Biochemist: The target is a SlyX family protein from Rhodocyclales, possibly just one domain of it, and the binder is a nanobody.

Target: MMDGSIEERFARIESKLALAEDTVDALNMTVFRQQKQIERLQTQLAEMHRQMATLKPDSRRDLRDEIPPHY

Starting nanobody: QVQLQESGGGLVQAGGSLRLSCAASGTISRFYFLGWYRQAPGKERELVAGISRSGSTIYADSVKGRFTISRDNAKNTVYLQMNSLKPEDTAVYYCAVSSSRLWVLHPEYFYWGQGTQVTVSS

The two are predicted to dock like this:
Amino acid sequence: MMDGSIEERFARIESKLALAEDTVDALNMTVFRQQKQIERLQTQLAEMHRQMATLKPDSRRDLRDEIPPHY
Amino acid sequence: QVQLQESGGGLVQAGGSLRLSCAASGTISRFYFLGWYRQAPGKERELVAGISRSGSTIYADSVKGRFTISRDNAKNTVYLQMNSLKPEDTAVYYCAVSSSRLWVLHPEYFYWGQGTQVTVSS
Repeated sequence: MMDGSIEERFARIESKLALAEDTVDALNMTVFRQQKQIERLQTQLAEMHRQMATLKPDSRRDLRDEIPPHY
Repeated sequence: QVQLQESGGGLVQAGGSLRLSCAASGTISRFYFLGWYRQAPGKERELVAGISRSGSTIYADSVKGRFTISRDNAKNTVYLQMNSLKPEDTAVYYCAVSSSRLWVLHPEYFYWGQGTQVTVSS
């Protein structure tokens, strides 16, 4: 009767190791996707900032039309 | 030190297919990540497809369903099958590998190939 043979213990350890390595792989992939989402959000914030600047009264005017005289 | 050599690039019409190959000078089963990146003129290099040591794959959203990454450990080669090609897929394609278990945190330690040009005409 087999009741905890060395071979069975090694098989259990190897199984747990494979699951742990799969988990590290999954975490690598999750971190990669989160990094890309952060980059997308940063790009969206930069675009929103530029769009807010174009809402100011002078952002689209021809400078010849609006430049005050200088001295 | 590892050397990577890409092949299989070229000119193809939209809707066509290409298969890229990347031969490595070492045993690829020892790498924790193998991937294909691409860079179009004026754009940053981006991941196209990757495969981990355990066989998990990732793909850029723009290529899902059209591209397939695979590897042949006996030949020390990683492949990118590209189907239904579009003009926006035009880029230099680079093979990349990492020997780091934490490859996502250390992109500076990737080994890179020299690149192969893929041009998709409309």

Where is the site?

Structural biologist: Mainly on a helical stretch from E21 to R40, numbering each chain sequentially. Acidic E21, D22 and D25 lead into N28 and the hydrophobic M29, V31 and F32, followed by basic R33, K36 and R40. All structures and outcomes here are model predictions, so experiments might show something different.

Biochemist: Each trial modifies the parent, the best design so far. In the nanobody, CDR1's F33 has no steady contact, while CDR2's S54 hydrogen-bonds to target D25. Can you tell me whether F33→P/S54→N improves or worsens binding?

Structural biologist: It is predicted to worsen it greatly, with no reliable placement on the target. Proline may distort the backbone at the end of CDR1, though this pair cannot establish that.

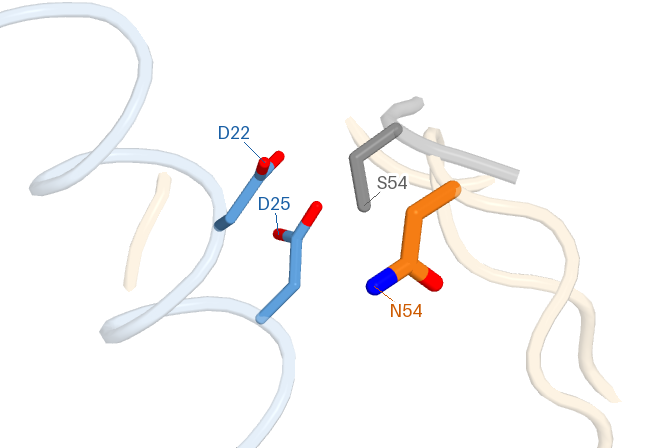
S54→N near target D22 and D25, with the old side chain gray, the new one orange and target residues blue. Dashes in these pictures mark polar contacts in a single prediction; the text goes by what most predictions agree on, which may be fewer bonds.

Biochemist: Nearby, the nanobody's S56 rests against target M29. If we introduced S54→N/S56→Q, should we expect improvement?

Structural biologist: No, expect no meaningful change, so the parent stays. N54 still hydrogen-bonds to D25, and Q56 still meets M29. These polar residues seem to do the serines' jobs, which points toward proline as the earlier problem.

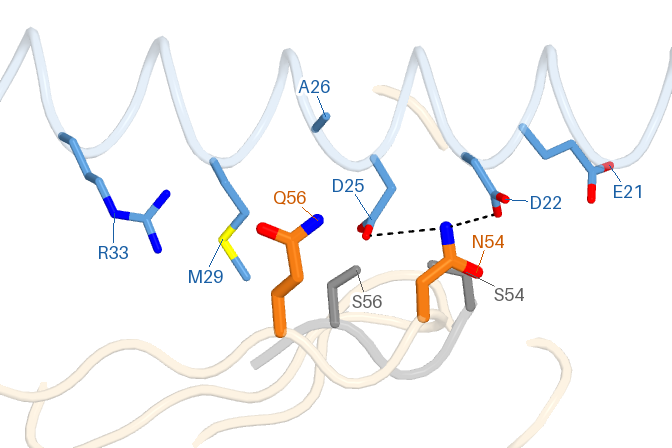
S54→N/S56→Q near target D22, D25 and M29.

Biochemist: The nanobody's S52, in CDR2, hydrogen-bonds to target D25, and CDR3's L102 grazes target N28. S52→N/L102→F: keep or toss?

Structural biologist: Toss; predicted binding worsens, and the pose becomes uncertain. Asparagine may be too long for serine's place beside D25, but phenylalanine could also contribute.

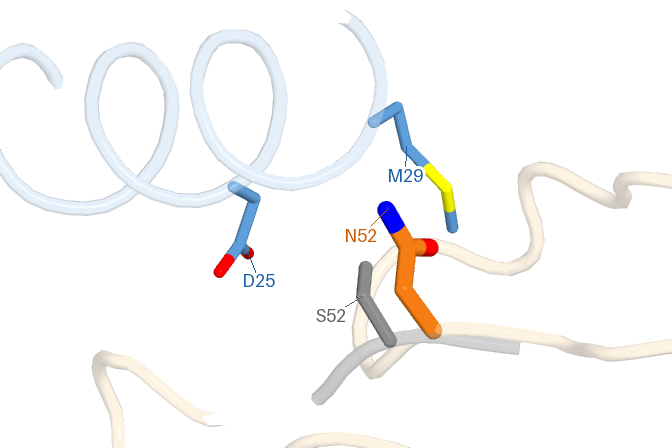
S52→N beside target D25 and M29.

Biochemist: CDR3's V104 lies against target N28, V31 and F32, with a backbone hydrogen bond to N28. Does F33→V/V104→T favour binding or disfavour it?

Structural biologist: The prediction strongly disfavours it, yielding no dependable pose. Threonine would bring a hydroxyl to a hydrophobic patch, and the nanobody's F33 may support its loops even without steady target contact.

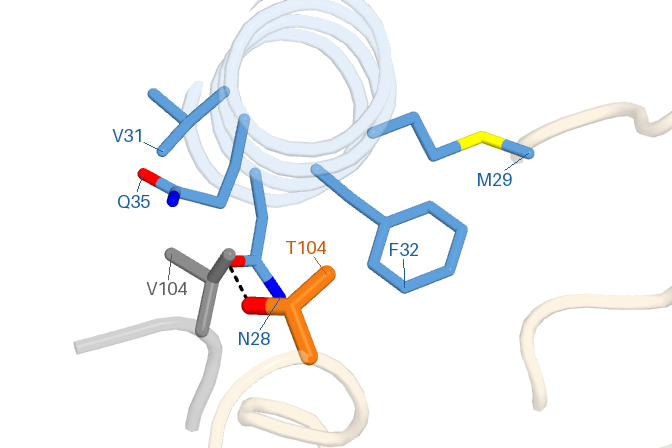
V104→T beside target N28, V31 and F32.

Biochemist: Back to S56, against target M29, and L102, grazing target N28. Does S56→R/L102→Y strengthen the nanobody's hold?

Structural biologist: Yes, predicted binding strengthens, and this becomes the parent. R56 lies along target D22, D25, A26 and M29, forming a salt bridge with D22, while Y102 meets target V24. The nanobody's S54 also gains a hydrogen bond to D22. A long, positive side chain plausibly suits this acidic patch, though the tyrosine may share the credit.

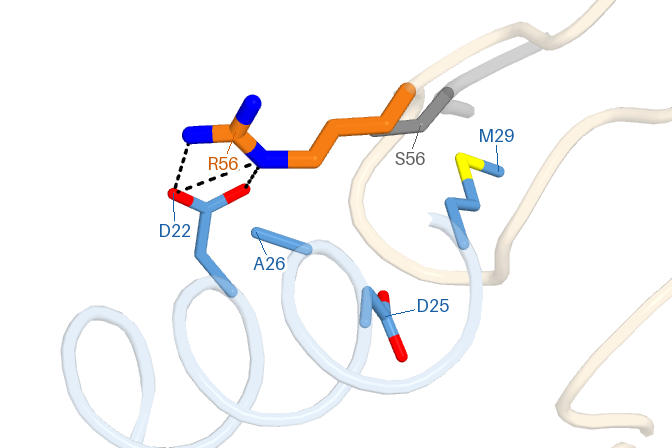
S56→R beside target D22, D25, A26 and M29.

Biochemist: CDR3's R101 now touches target V24, forms a salt bridge with E21 and bonds through its backbone to N28. S52 still bonds to D25. Can you tell me whether S52→V/R101→Q improves or worsens binding?

Structural biologist: It worsens predicted binding sharply, leaving the pose unresolved. Valine has no hydroxyl for D25 and glutamine no charge for E21, so either loss could matter.

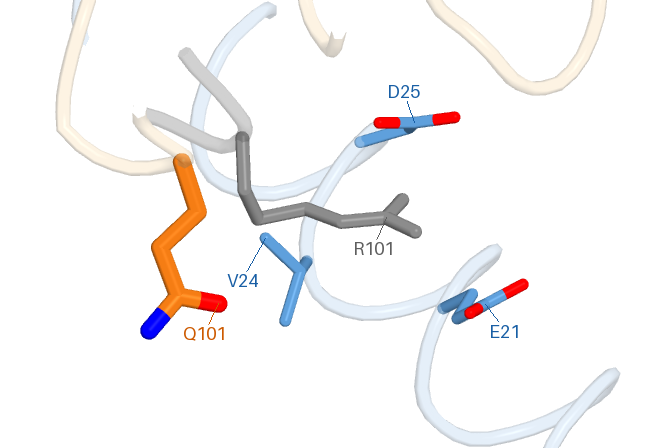
R101→Q near target E21, V24 and D25.

Biochemist: The nanobody's R56 and R101 pair with target D22 and E21, respectively. If we introduced R56→S/R101→L, should we expect improvement?

Structural biologist: No, expect a decline. S56 retains only M29. L101 still touches E21 and V24 and keeps the backbone bond to N28, but both salt bridges disappear. New ones, from nanobody R53 to target E21 and nanobody D61 to target R40, apparently don't compensate.

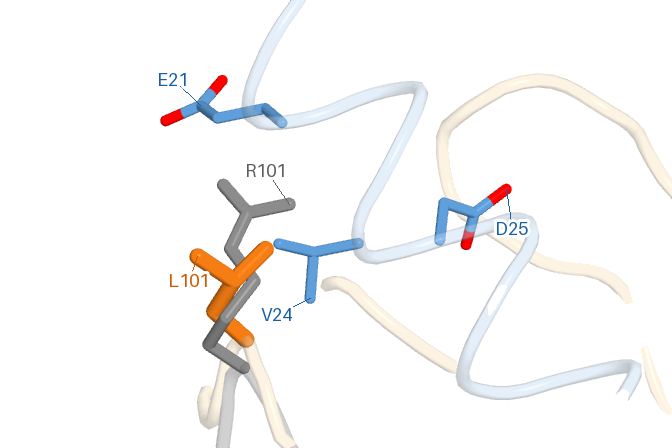
R101→L near target E21, V24 and D25.

Biochemist: S52 bonds to target D25, and V104 sits against target N28, V31 and F32. S52→H/V104→W: keep or toss?

Structural biologist: Toss; predicted binding is far worse, and no convincing complex emerges. Both replacements put rings where small side chains sit close to the helix, so crowding is plausible.

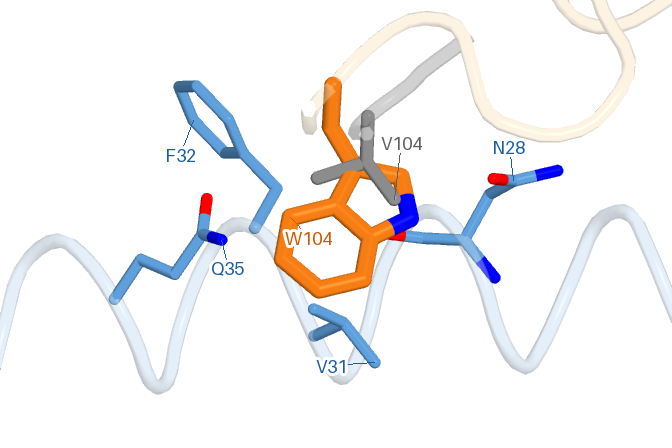
S52→H/V104→W laid onto the parent's pose, showing position 104 near target N28, V31 and F32.

Biochemist: Next to S52, the nanobody's R53 only brushes target D25. Does S52→R/R53→K favour binding or disfavour it?

Structural biologist: It heavily disfavours it in the model, which cannot settle on a pose. Lysine preserves the charge at 53, so I suspect arginine is too large for 52, despite the acid beside it.

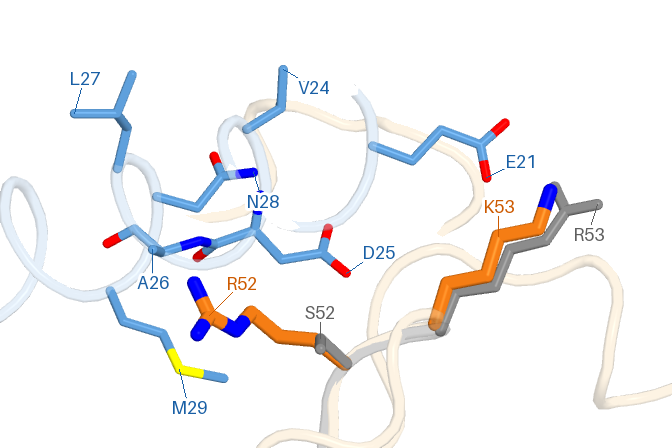
S52→R/R53→K laid onto the parent's pose, near target D25, N28 and M29.

Biochemist: S54 hydrogen-bonds to target D22 and D25, while CDR3's S100 has no steady contact. Does S54→R/S100→H strengthen the hold?

Structural biologist: Yes, predicted binding strengthens, and both replacements enter the parent. R54 forms a salt bridge with D22 and keeps a backbone bond to D25. The nanobody's R56 gains a salt bridge to D25, and its F33 now meets target M29 and F32. Better charge pairing may explain this, though H100, still without steady contact, could act indirectly.

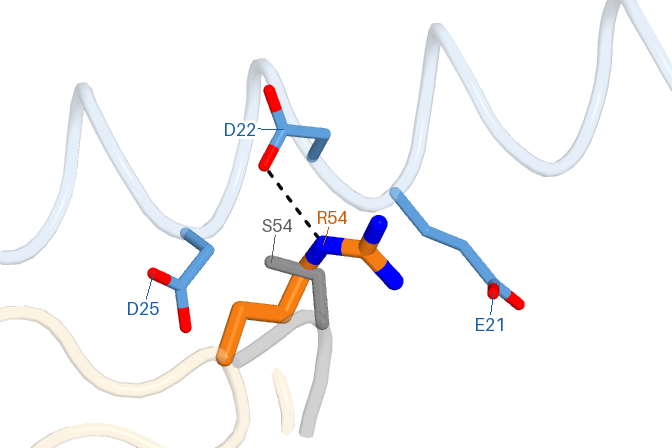
S54→R near target E21, D22 and D25.

Biochemist: With F33 there, CDR3's W103 also lies against target M29 and F32, plus N28. Can you tell me whether F33→V/W103→H improves or worsens binding?

Structural biologist: It is predicted to worsen it severely, with no trustworthy pose. Shrinking both aromatics probably strips cover from the hydrophobic patch, and histidine adds polarity there.

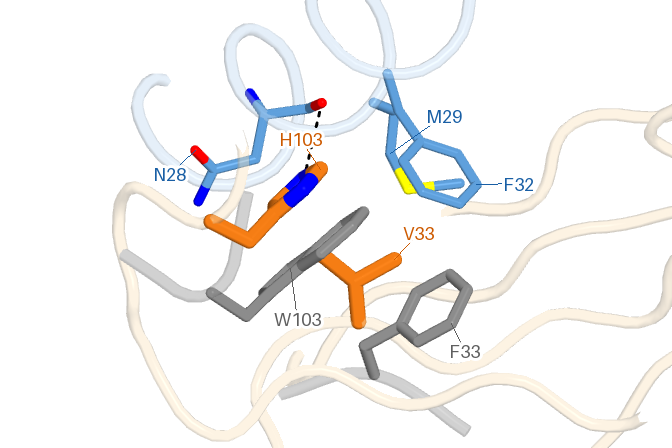
F33→V/W103→H beside target N28, M29 and F32.

Biochemist: CDR1's F31 has no steady contact, and R54 pairs with target D22 while touching D25. If we introduced F31→I/R54→N, should we expect improvement?

Structural biologist: Yes, improvement is expected, making this the parent. N54 hydrogen-bonds to D22 and keeps the backbone bond to D25. The nanobody's R53 and W103 gain backbone bonds to D25 and N28, respectively. So 54 apparently needs no charge. I31 has no steady contact either, and its share of the gain is unexplained.

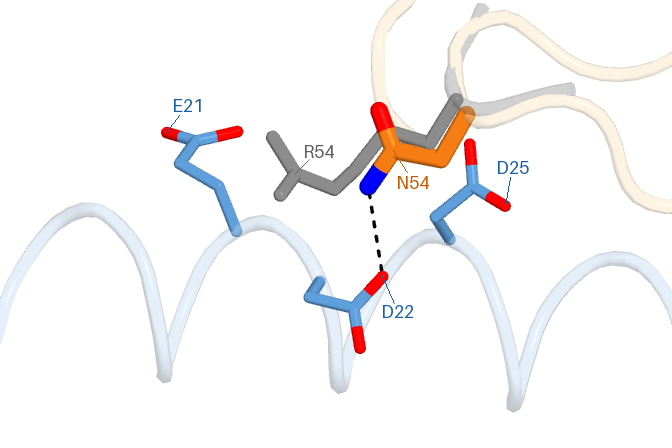
R54→N near target E21, D22 and D25.

Biochemist: R56 now has salt bridges to target D22 and D25 and touches A26 and M29. Y102 rests on target V24. R56→L/Y102→F: keep or toss?

Structural biologist: Toss; modelled binding worsens. F102 keeps V24, and L56 keeps A26 and M29 but cannot pair with the acids. The nanobody's S52, R53 and N54 also lose hydrogen bonds to D25. Although R53 picks up D22, arginine at 56 seems to help organise CDR2's bonding.

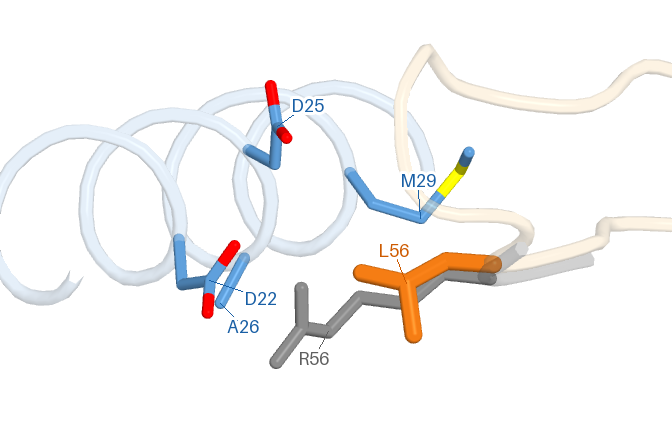
R56→L beside target D22, D25, A26 and M29.

Biochemist: R101 pairs with target E21, V104 meets V31 and F32, and both backbones bond to N28. Does R101→H/V104→I favour binding or disfavour it?

Structural biologist: The prediction disfavours it. H101 touches E21 and V24 without a salt bridge, while I104 keeps valine's contacts. The nanobody's F33 loses target F32, and framework L47 loses target K36. Lost charge or extra bulk may shift the fit.

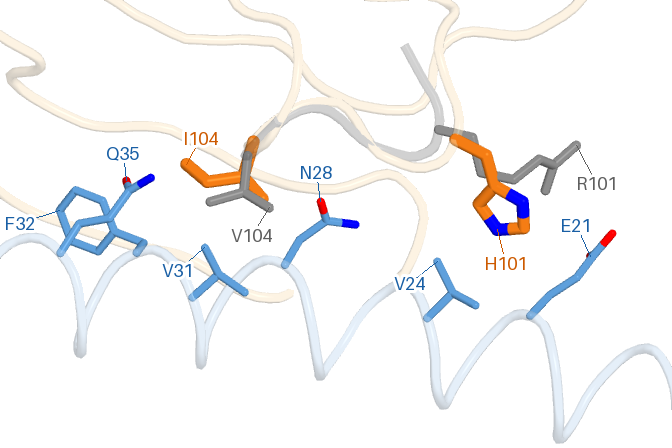
R101→H/V104→I near target E21, V24, V31 and F32.

Biochemist: From those same parent contacts, does R101→S/V104→N strengthen the hold?

Structural biologist: No, predicted binding gets much weaker. S101 keeps only its backbone bond to N28, and N104 touches only F32. Serine cannot supply the charge for E21, and a polar amide probably suits V31 and F32 poorly.

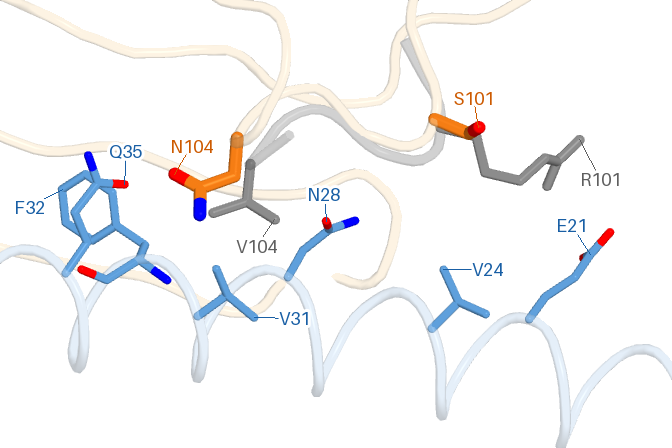
R101→S/V104→N near target E21, N28, V31 and F32.

Biochemist: Again at R101, by target E21, and V104, by V31 and F32, can you tell me whether R101→L/V104→Y improves or worsens binding?

Structural biologist: It worsens it greatly in the prediction. L101 loses the salt bridge, although the nanobody's R30 gains one to E21. Y104 contacts the same residues as valine, yet F33 and L47 again lose F32 and K36. The ring may disturb the fit, but the contacts don't fully explain so large a drop.

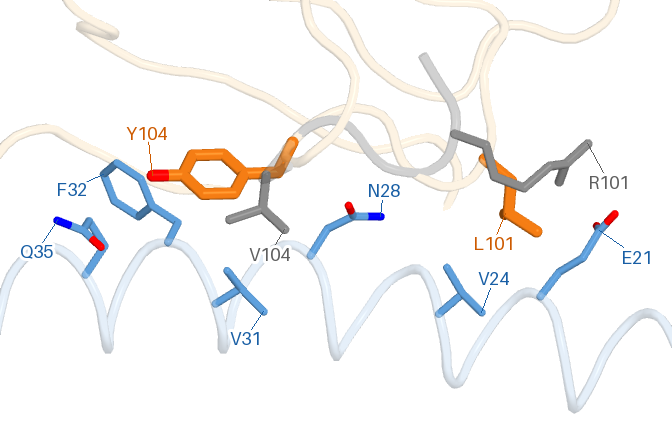
R101→L/V104→Y near target E21, V24, V31 and F32.

Biochemist: N54 bonds to target D22 and D25. W103 covers N28, M29 and F32, with a backbone bond to N28. If we introduced N54→S/W103→F, should we expect improvement?

Structural biologist: No, expect a steep decline. S54 holds D25 but loses D22. F103 touches the same residues as tryptophan, but the backbone bonds to N28 from 103 and 104 vanish. Since earlier parents tolerate S54, I suspect the smaller ring seats CDR3 less well.

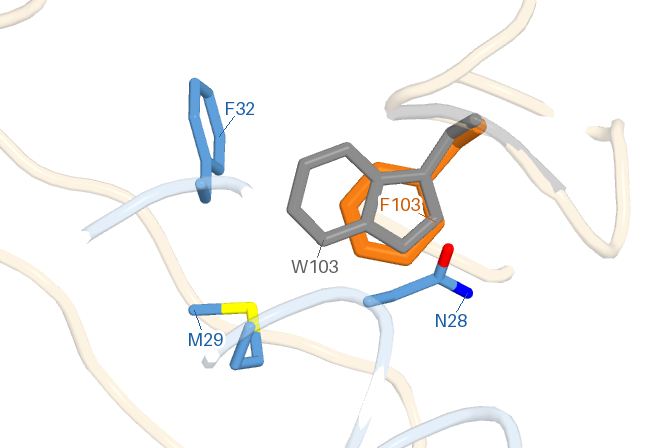
W103→F beside target N28, M29 and F32.

Biochemist: CDR2's I58 lies against target M29, F32 and R33, and R56 pairs with D22 and D25. R56→N/I58→F: keep or toss?

Structural biologist: Toss; computed binding is far worse. N56 touches M29 and hydrogen-bonds to D25, but the salt bridges are gone. F58 exchanges M29 for K36, and W103 loses its backbone bond to N28. Lost charge and a displaced hydrophobic contact may both contribute.

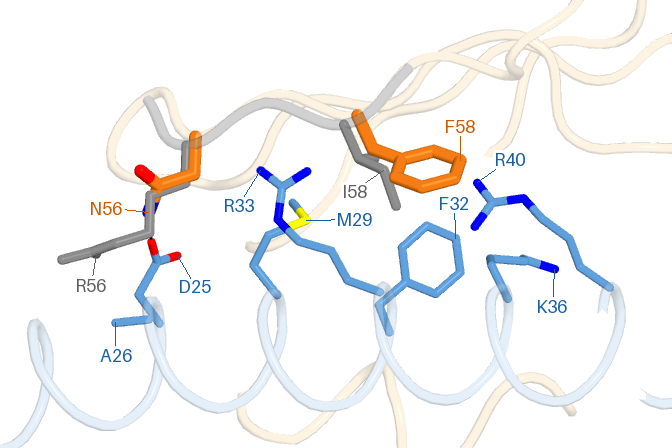
R56→N/I58→F near target D25, M29, F32 and K36.

Biochemist: Which design is best overall?

Structural biologist: The parent carrying F31→I/S54→N/S56→R/S100→H/L102→Y. It is predicted to bind far better than the start, with moderate confidence in its interface.

Final nanobody: QVQLQESGGGLVQAGGSLRLSCAASGTISRIYFLGWYRQAPGKERELVAGISRNGRTIYADSVKGRFTISRDNAKNTVYLQMNSLKPEDTAVYYCAVSSHRYWVLHPEYFYWGQGTQVTVSS

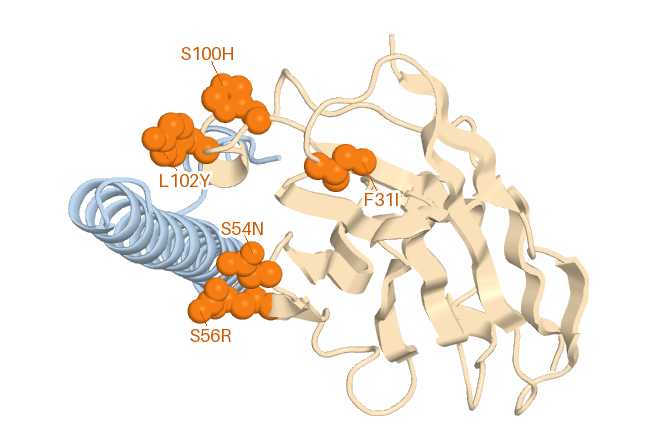
The final complex, with the target pale blue, the nanobody pale orange and side chains that differ from the start as orange spheres.

Biochemist: So what does this target want from a binder?

Structural biologist: The predictions favour long, positive side chains facing its acids: R56 for D22 and D25, and R101 for E21. They favour small S52 beside D25, while 54 accepts several polar residues, with asparagine in the best design.

Around target M29, V31 and F32, they favour hydrophobic cover from nanobody F33, L47, I58, W103 and V104, with 103 large and 104 compact. CDR3's backbone bonds to target N28, Y102 on target V24 and framework D61 pairing with target R40 complete the fit.

Replacements come in pairs, so individual blame is tentative. Still, the predictions argue against removing the charge at 56 or 101, enlarging 52, shrinking 33 or 103, or making 104 polar or bulky.